Designing a minibinder against a 2Fe-2S ferredoxin

The site on this Pseudomonadota 2Fe-2S ferredoxin poses a mixed chemical problem. A helix sets acidic side chains among leucines, while neighboring loops offer small residues and exposed backbone. An 89-residue minibinder has to accommodate charge, nonpolar surface and hydrogen-bonding groups together. All structures and outcomes here come from computation, not measurement.

Target: MPTITFVTVDDKKITVEAKSGLTIMEAAKEEGLPMTAACQGSLACATCHIVVDESWYDKLYPPSEEEEDLLDTASDLTNTSRLSCQIPLTEDLEGITVHLTPIIE

Starting binder: SHSRSSLRTLELWITTRSGKRYFVVVKYEDDRVLSLILNDGNTTIYLDHKGLRVYTPDGPKSPEEVAATYRPDILEGLRRAKEEIRRRQ

Predicted starting complex, target first:
Amino acid sequence: MPTITFVTVDDKKITVEAKSGLTIMEAAKEEGLPMTAACQGSLACATCHIVVDESWYDKLYPPSEEEEDLLDTASDLTNTSRLSCQIPLTEDLEGITVHLTPIIE
Amino acid sequence: SHSRSSLRTLELWITTRSGKRYFVVVKYEDDRVLSLILNDGNTTIYLDHKGLRVYTPDGPKSPEEVAATYRPDILEGLRRAKEEIRRRQ
């Protein structure tokens, strides 16, 4: 079971074990972490936006054109921003760190 | 580093591969589409930083059903909006 560390908007680190194959969005939601995820991971919005730690970003498969277009609608976009619903947790991502973004009301 | 980054609006008609014809309103900055509204006369689809919202005369639908129904048109709308922005630059 790969581990993932979520950094909250107030800089707390929460490390969880997740079943291999869950997306980062699903892992966050199972832990009760704040995640808007308005389209429930269907790749129809950008509210599952996370910032991937710079040391991990290049280890991910690149985003699709659709993910990039949707990411453009996100607030506070960064160079390592991704949609958490598009990143499955696999054993090669053991110890990955990602930063949560603020809940959207 | 340029101070030219400002919010712009464009409007266009599209017919998506589903055959639906939408009036589309786009808000953008440089080449980034920040929000998209699609309207076919009955349904209005809003996509922005707050996520996806859909208004229909048929009443409320689940977020999953909404996304599954309109995702292809939303993505095509984004692509066509981005192409139009680039054409105008």

Each round edits the best design so far and is compared with it. Edited residues always belong to the binder.

Problem 1. Binder strand residue Leu52 grazes target Ala44 and Cys45, and helix residue Leu78 rests on target Asp69 and Leu70. What do L52I and L78N do?

Solution. They are predicted to weaken binding greatly. Ile52 forms a backbone hydrogen bond with target Ala44, and Asn78 bonds to target Asp69 but leaves Leu70. Binder Leu47, Lys50 and Glu64 also lose packing, which the new bonds apparently cannot offset.

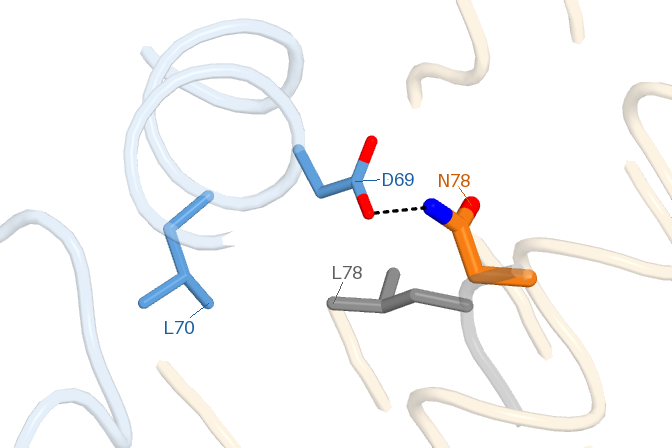
L78N beside target Asp69 and Leu70, with the old side chain gray, the new one orange and target residues blue. Here and below, any dashes link polar atoms that lie close in one sampled model; only those that persist from model to model count as bonds in the text.

Problem 2. In the binder helix, Pro63 brushes target Ala38 and Glu64 lies against target Gln40. How do P63A and E64A fare?

Solution. The pair outperforms the start in silico and is carried forward. Both alanines keep those contacts, and binder Ala67 now meets target Cys39, though binder Arg32 loses its bond to the target's Ala74 backbone. Small, helix-friendly residues may let this stretch sit closer, but neither edit is tested alone.

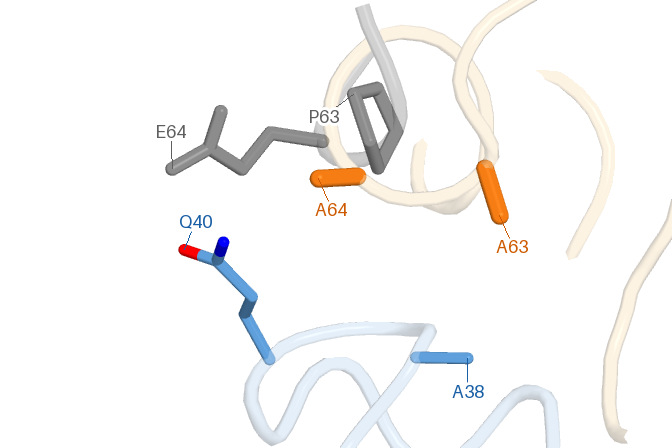
E64A and P63A with target Ala38 and Gln40.

Problem 3. Binder strand residue Leu34 skims target Asp72 and Thr73, and loop residue His49 bonds backbone to backbone with that threonine. Helix residue Arg71 hydrogen-bonds to the target's Ser42 and Leu43 backbone and packs against Leu43 and Ala44. What follows from L34H, H49R and R71D?

Solution. The set is computed to be highly unfavorable, with no reliable docking. Aspartate cannot donate arginine's hydrogen bonds and brings negative charge to an acidic target, making it a plausible culprit.

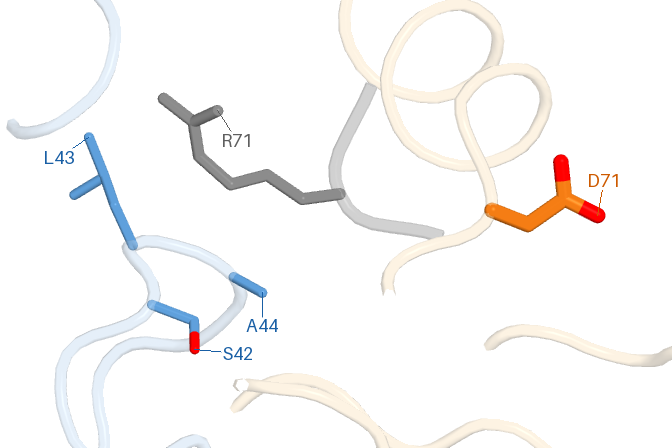
R71D overlaid on the earlier pose, with target Ser42, Leu43 and Ala44.

Problem 4. On the binder helix, Ile74 just reaches target Ala44, and Leu78 covers target Asp69 and Leu70. What about I74K with L78V?

Solution. Affinity is expected to fall sharply, and the binder finds no clear placement. Lysine may put charge in a sheltered spot, while valine is shorter than leucine and less suited to a helix.

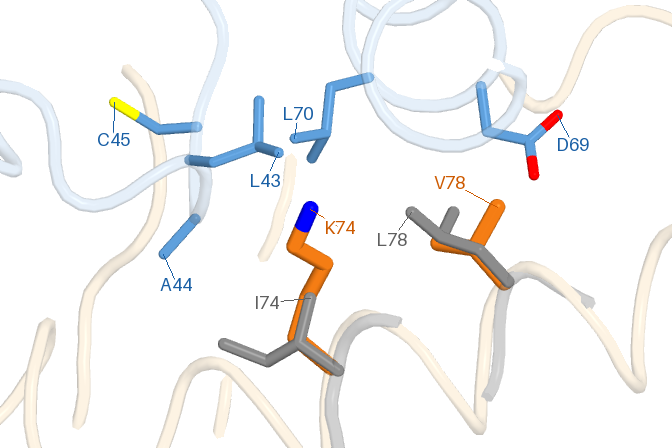
L78V and I74K overlaid on the earlier pose, near target Leu43, Ala44, Cys45, Asp69 and Leu70.

Problem 5. Binder loop residue Asp31 grazes target Asp72, Leu52 grazes target Ala44 and Cys45, and Arg71 grips the target's Ser42 to Ala44 loop. How do D31E, L52I and R71K compare?

Solution. They underperform in silico. Lys71 keeps arginine's contacts, Ile52 again bonds to target Ala44, and Glu31 stays peripheral. The cost may lie elsewhere: binder Arg32 trades its salt bridge with target Asp72 for a backbone bond, and binder His49 and Ala67 lose contacts.

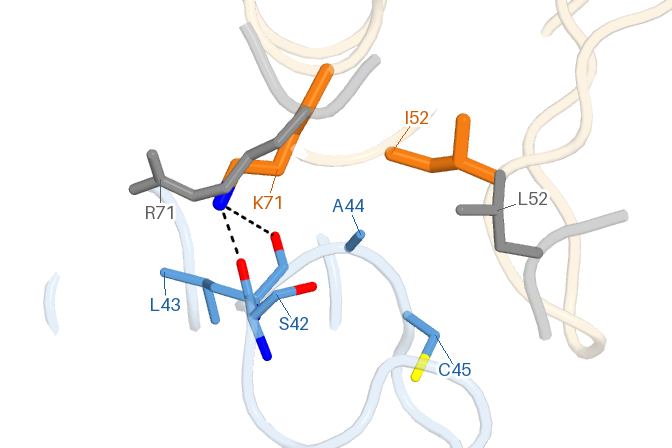
R71K and L52I with target Ser42, Leu43, Ala44 and Cys45.

Problem 6. Along the binder helix, Arg71 bonds to the target's loop backbone, Leu78 lies on target Asp69 and Leu70, and Lys82 forms a salt bridge with that aspartate. What happens with R71L, L78K and K82R?

Solution. The prediction is strongly deleterious, with no dependable complex. Leucine's side chain cannot hydrogen-bond, and lysine puts charge against target Leu70; either could be responsible.

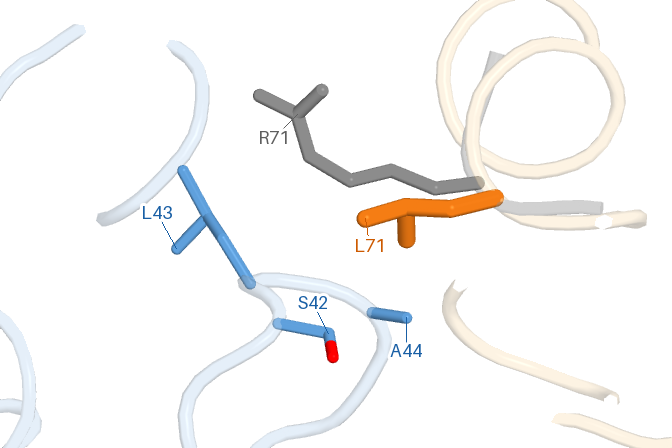
R71L overlaid on the earlier pose, with target Ser42, Leu43 and Ala44.

Problem 7. Binder Asp31 sits at the fringe of target Asp72, Arg71 holds target Ser42 to Ala44, and Leu78 meets target Asp69 and Leu70. What do D31N, R71K and L78M bring?

Solution. Binding is predicted to weaken. Asn31 remains marginal, Lys71 loses the bond to target Leu43, and Met78 leaves target Leu70. Despite new backbone bonds nearby, binder Arg32 loses its salt bridge. Both sets containing R71K fall behind, hinting that lysine is an imperfect substitute.

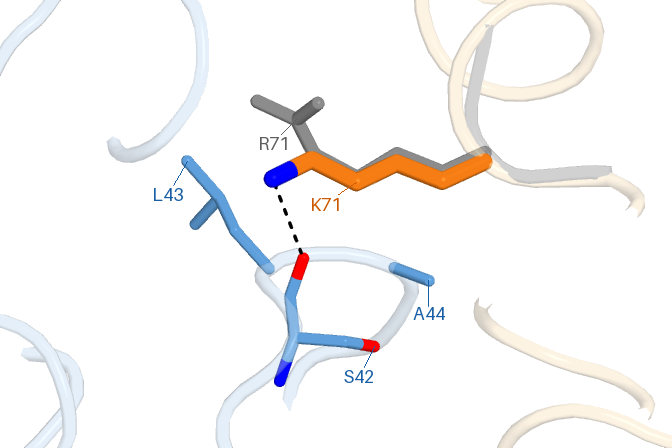
R71K beside target Ser42, Leu43 and Ala44.

Problem 8. In a binder loop, Lys50 touches target Ile104 and Gly51 skims target Cys45 and Thr47, while helix residue Lys82 pairs with target Asp69. What is the effect of K50L, G51D and K82D?

Solution. A large reduction in affinity is expected, and no convincing pose emerges. Asp82 would likely repel target Asp69, and replacing glycine may strain the binder loop.

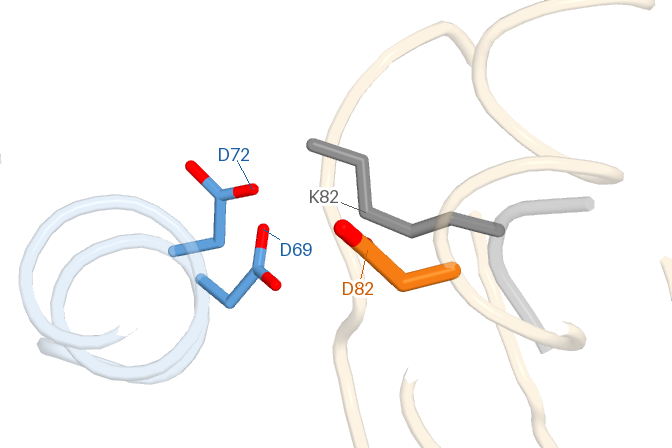
K82D overlaid on the earlier pose, with target Asp69 and Asp72.

Problem 9. Binder strand residue Val33 lightly touches target Asp72 and Thr73, and Lys82 bridges to target Asp69. How do V33H and K82H perform?

Solution. They underperform badly in silico, leaving the pose uncertain. Histidine is shorter than lysine and mostly uncharged, so it probably cannot sustain the salt bridge. His33 may also crowd its strand.

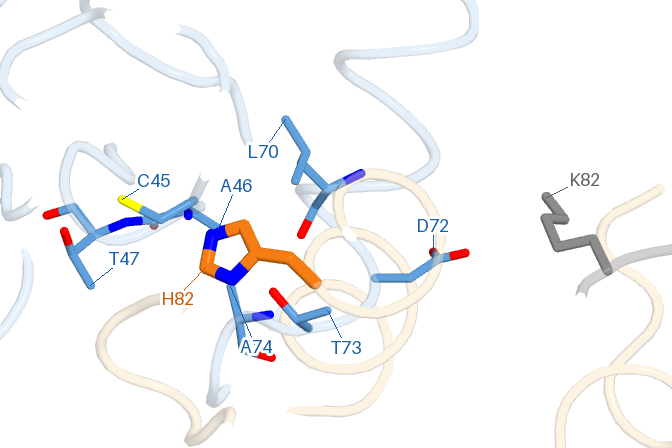
K82H overlaid on the earlier pose, with target residues including Leu70, Asp72 and Thr73.

Problem 10. Binder strand residue Arg32 engages target Asp72 by salt bridge and backbone hydrogen bond, and leans on target Leu77. Loop residue Asp48 grazes target Thr73. What do R32L and D48L do?

Solution. They are computed to be very unfavorable, without a trustworthy pose. Leucine could preserve some packing but none of arginine's polar interactions, and the binder loop may miss its aspartate too.

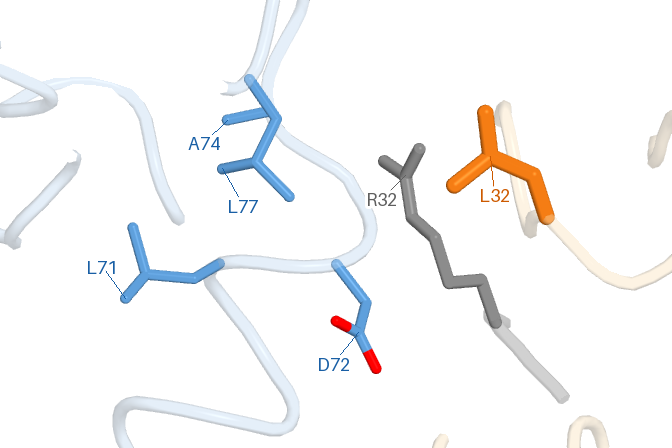
R32L with target Leu71, Asp72, Ala74 and Leu77.

Problem 11. Binder His49 shares a backbone bond with target Thr73. On the binder helix, Leu75 covers target Glu66 and Leu70, and Leu78 covers target Asp69 and Leu70. What comes of H49P, L75K and L78M?

Solution. The set is predicted to be neutral and is not kept. Pro49 loses the backbone bond, and both helix positions leave target Leu70. Binder Arg32 loses its salt bridge and Arg71 its hydrogen bonds. Gains may compensate: Lys75 pairs with target Glu66, binder Arg32 and Val33 add backbone bonds, and binder Lys50 reaches target Glu105.

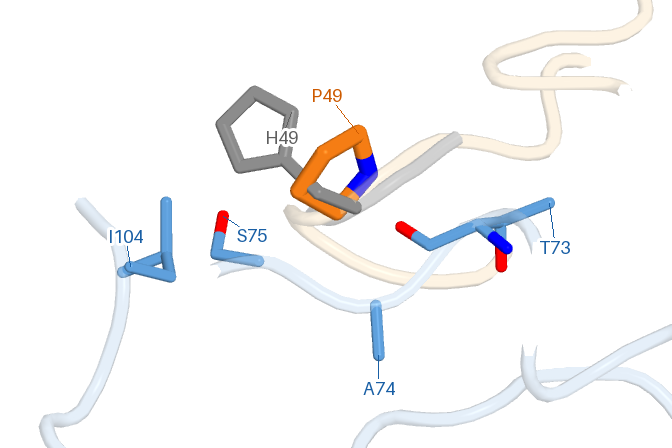
H49P with target Thr73, Ala74, Ser75 and Ile104.

Problem 12. Binder Arg32 holds target Asp72 and Leu77, and Leu78 sits against target Asp69 and Leu70. How does R32V fare with L78F?

Solution. Predicted binding weakens drastically, and no settled pose appears. Valine lacks arginine's reach and charge, while phenylalanine may be too bulky between the helices.

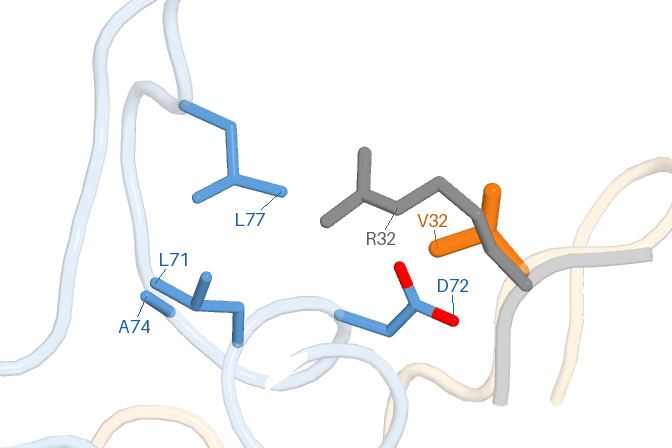
R32V overlaid on the earlier pose, with target Leu71, Asp72, Ala74 and Leu77.

Problem 13. Binder Ser1 has no lasting target contact, Leu34 skims target Asp72 and Thr73, and His49 bonds to that threonine's backbone. What follows from S1G, L34R and H49A?

Solution. The edits are expected to enhance affinity, and all join P63A and E64A in the best design so far. Arg34 hydrogen-bonds to the target's Asp72 backbone, and Ala49 keeps its backbone bond while meeting target Ile104. Binder Arg32 regains target Ala74, and binder Ala64 bonds to the backbone of target Ala38. Gly1 makes no steady contact, so added positive charge and a slimmer loop are the likelier causes.

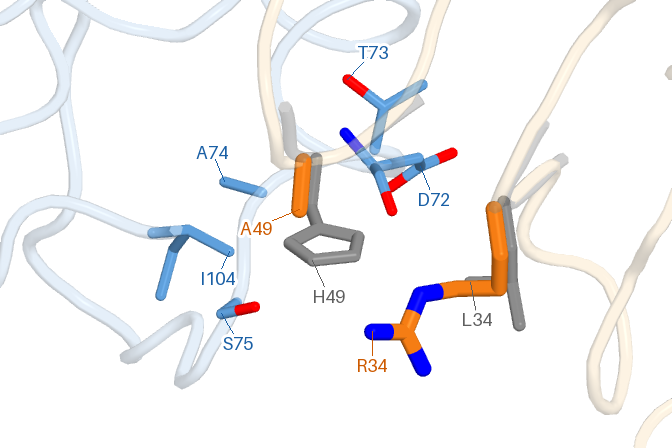
H49A and L34R with target Asp72, Thr73, Ala74, Ser75 and Ile104.

Problem 14. Binder strand residue Ile14 makes no steady target contact, while Lys50 now lies against target Ile104 and Glu105. What about I14M and K50R?

Solution. In silico, performance is about unchanged, and the edits are dropped. Met14 stays off the interface, and Arg50 touches only target Glu105. Binder Arg32 loses its backbone bonds and its packing on target Leu77, so these may be dispensable here.

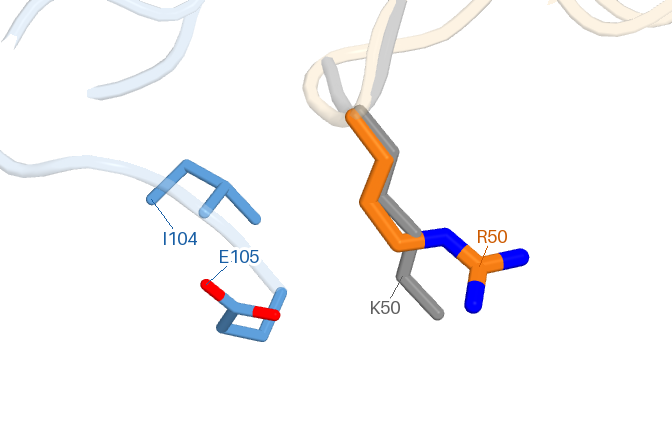
K50R beside target Ile104 and Glu105.

Problem 15. Neither Glu11, on a binder strand, nor Ile85, on its helix, steadily touches the target, whereas Lys50 meets target Ile104 and Glu105. What do E11R, K50R and I85A do?

Solution. They are predicted to be severely deleterious, with no credible docking. Interface contacts do not explain this. Since K50R was tolerated in the previous round, the other edits may disturb the binder's own fold.

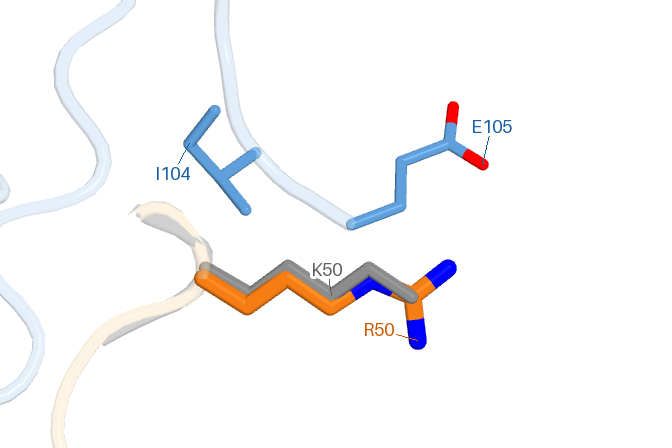
K50R with target Ile104 and Glu105.

Problem 16. Binder Arg32 pairs with target Asp72, bonds to the Asp72 and Ala74 backbone, and rests on Leu77. Binder Leu78 covers target Asp69 and Leu70. How do R32K and L78A compare?

Solution. The pair is computed to be unfavorable. Lys32 keeps the salt bridge but loses the backbone bonds and target Leu77, while Ala78 hardly reaches target Asp69. Binder Arg79 gains salt bridges with target Glu65 and Asp69, apparently too little to repay the combined losses.

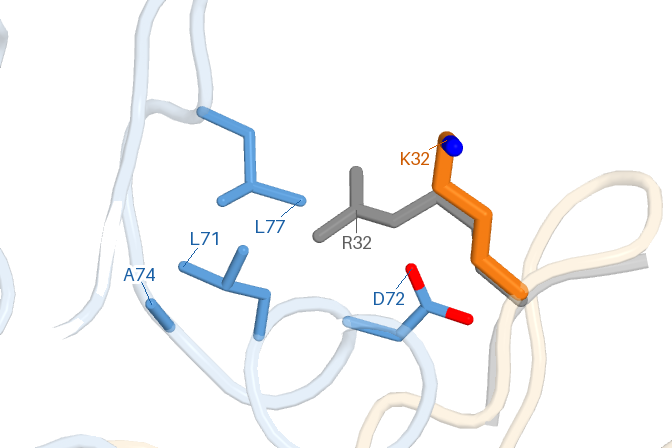
R32K with target Leu71, Asp72, Ala74 and Leu77.

Problem 17. Binder Ala49 bonds to the target's Thr73 backbone and touches Ile104, and binder Leu78 meets target Asp69 and Leu70. What happens with A49I and L78V?

Solution. Affinity is expected to drop. Ile49 packs against target Ser75 and Ile104 but loses the backbone bond, and binder Lys50 slips off that isoleucine. Val78 reaches only target Asp69. Branching close to the backbone may fit poorly at either position.

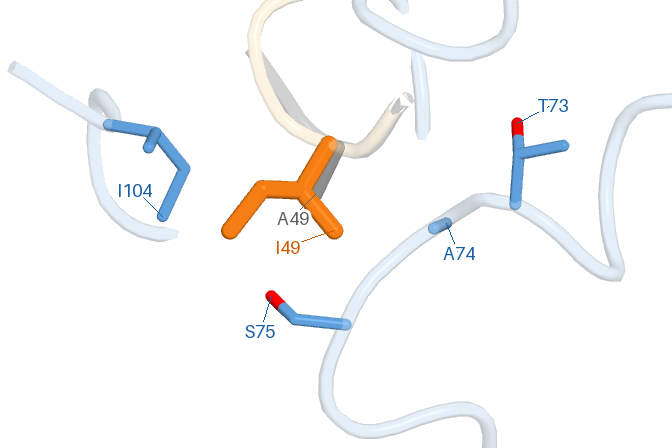
A49I with target Thr73, Ala74, Ser75 and Ile104.

Problem 18. Binder Asp31 grazes target Asp72, Ala49 contacts target Thr73 and Ile104, and Ala64 bonds to target Ala38 while resting on Gln40. What is the effect of D31S, A49K and A64I?

Solution. They are predicted to weaken binding substantially. Ser31 drifts from the target, Lys49 keeps alanine's contacts, and Ile64 loses the backbone bond, perhaps because its bulk holds the helix away. Binder Arg32 also sheds contacts, but the same losses were tolerated in round 14, so the explanation is incomplete.

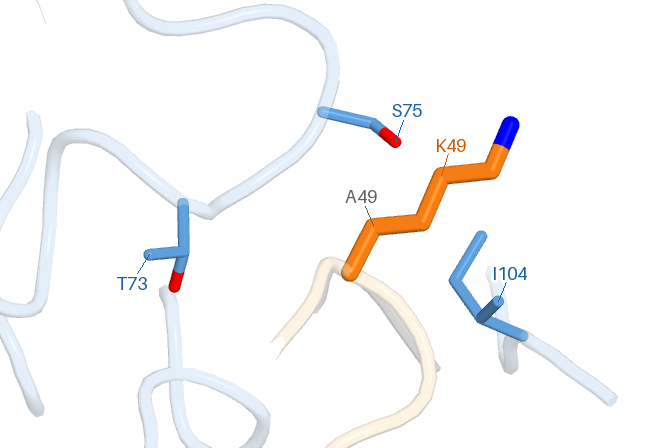
A49K with target Thr73, Ser75 and Ile104.

Problem 19. Binder Arg32 engages target Asp72, Ala74 and Leu77. On the binder helix, Ala67 touches target Cys39, and Arg71 bonds to target Ser42 while packing against Leu43 and Ala44. How do R32K, A67L and R71E fare?

Solution. The variant underperforms by a wide margin in silico and has no reliable pose. R32K still allowed docking in round 16, so suspicion falls on leucine crowding target Cys39 and on the charge reversal at position 71.

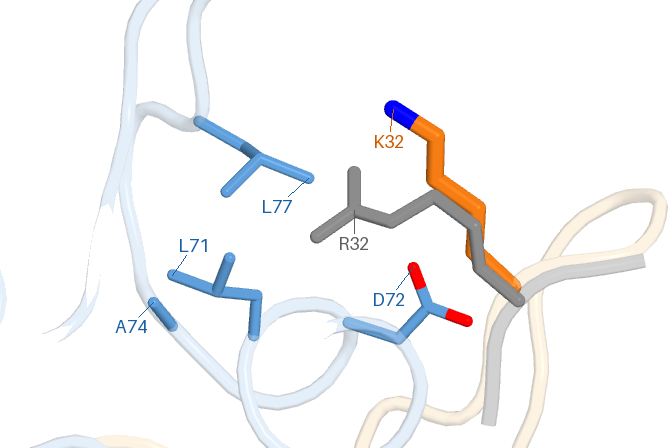
R32K overlaid on the earlier pose, with target Leu71, Asp72, Ala74 and Leu77.

The best design overall comes from round 13 and carries S1G, L34R, H49A, P63A and E64A. It far outperforms the start in silico, and its interface is predicted with confidence.

Final binder: GHSRSSLRTLELWITTRSGKRYFVVVKYEDDRVRSLILNDGNTTIYLDAKGLRVYTPDGPKSAAEVAATYRPDILEGLRRAKEEIRRRQ

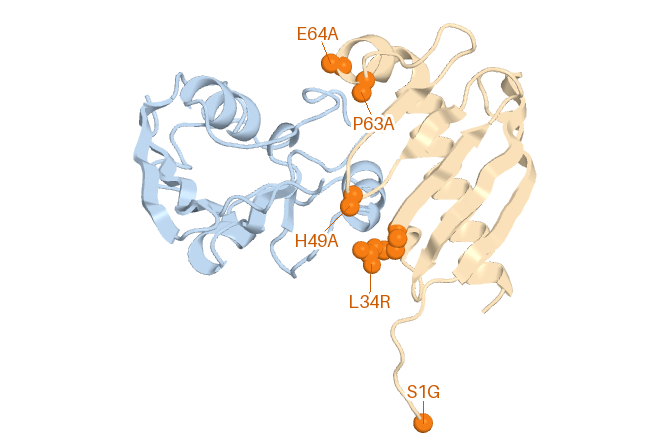
The final complex, with the target pale blue, the binder pale orange and side chains that differ from the start as orange spheres.

The predictions favor long, positive binder side chains around the target's acidic helix: Arg32 and Arg34 at target Asp72, and Lys82 at target Asp69 and Asp72. They also favor binder Arg71 against the target's Ser42 to Ala44 loop. Nonpolar packing comes from binder Leu47 on target Cys45 and Thr73, and from binder Leu75 and Leu78 around target Leu70, although one set with Lys75 and Met78 holds level. Alanine suits binder positions 49, 64 and 67, where the chains approach closely, and lysine or arginine at 50 can meet the target's C-terminus.

Because every round combines edits, the cautions are inferences. The predictions disfavor acidic residues at binder positions 71 and 82, nonpolar replacements for Arg32, bulk at 64 and 67, and small, polar or aromatic residues at 78.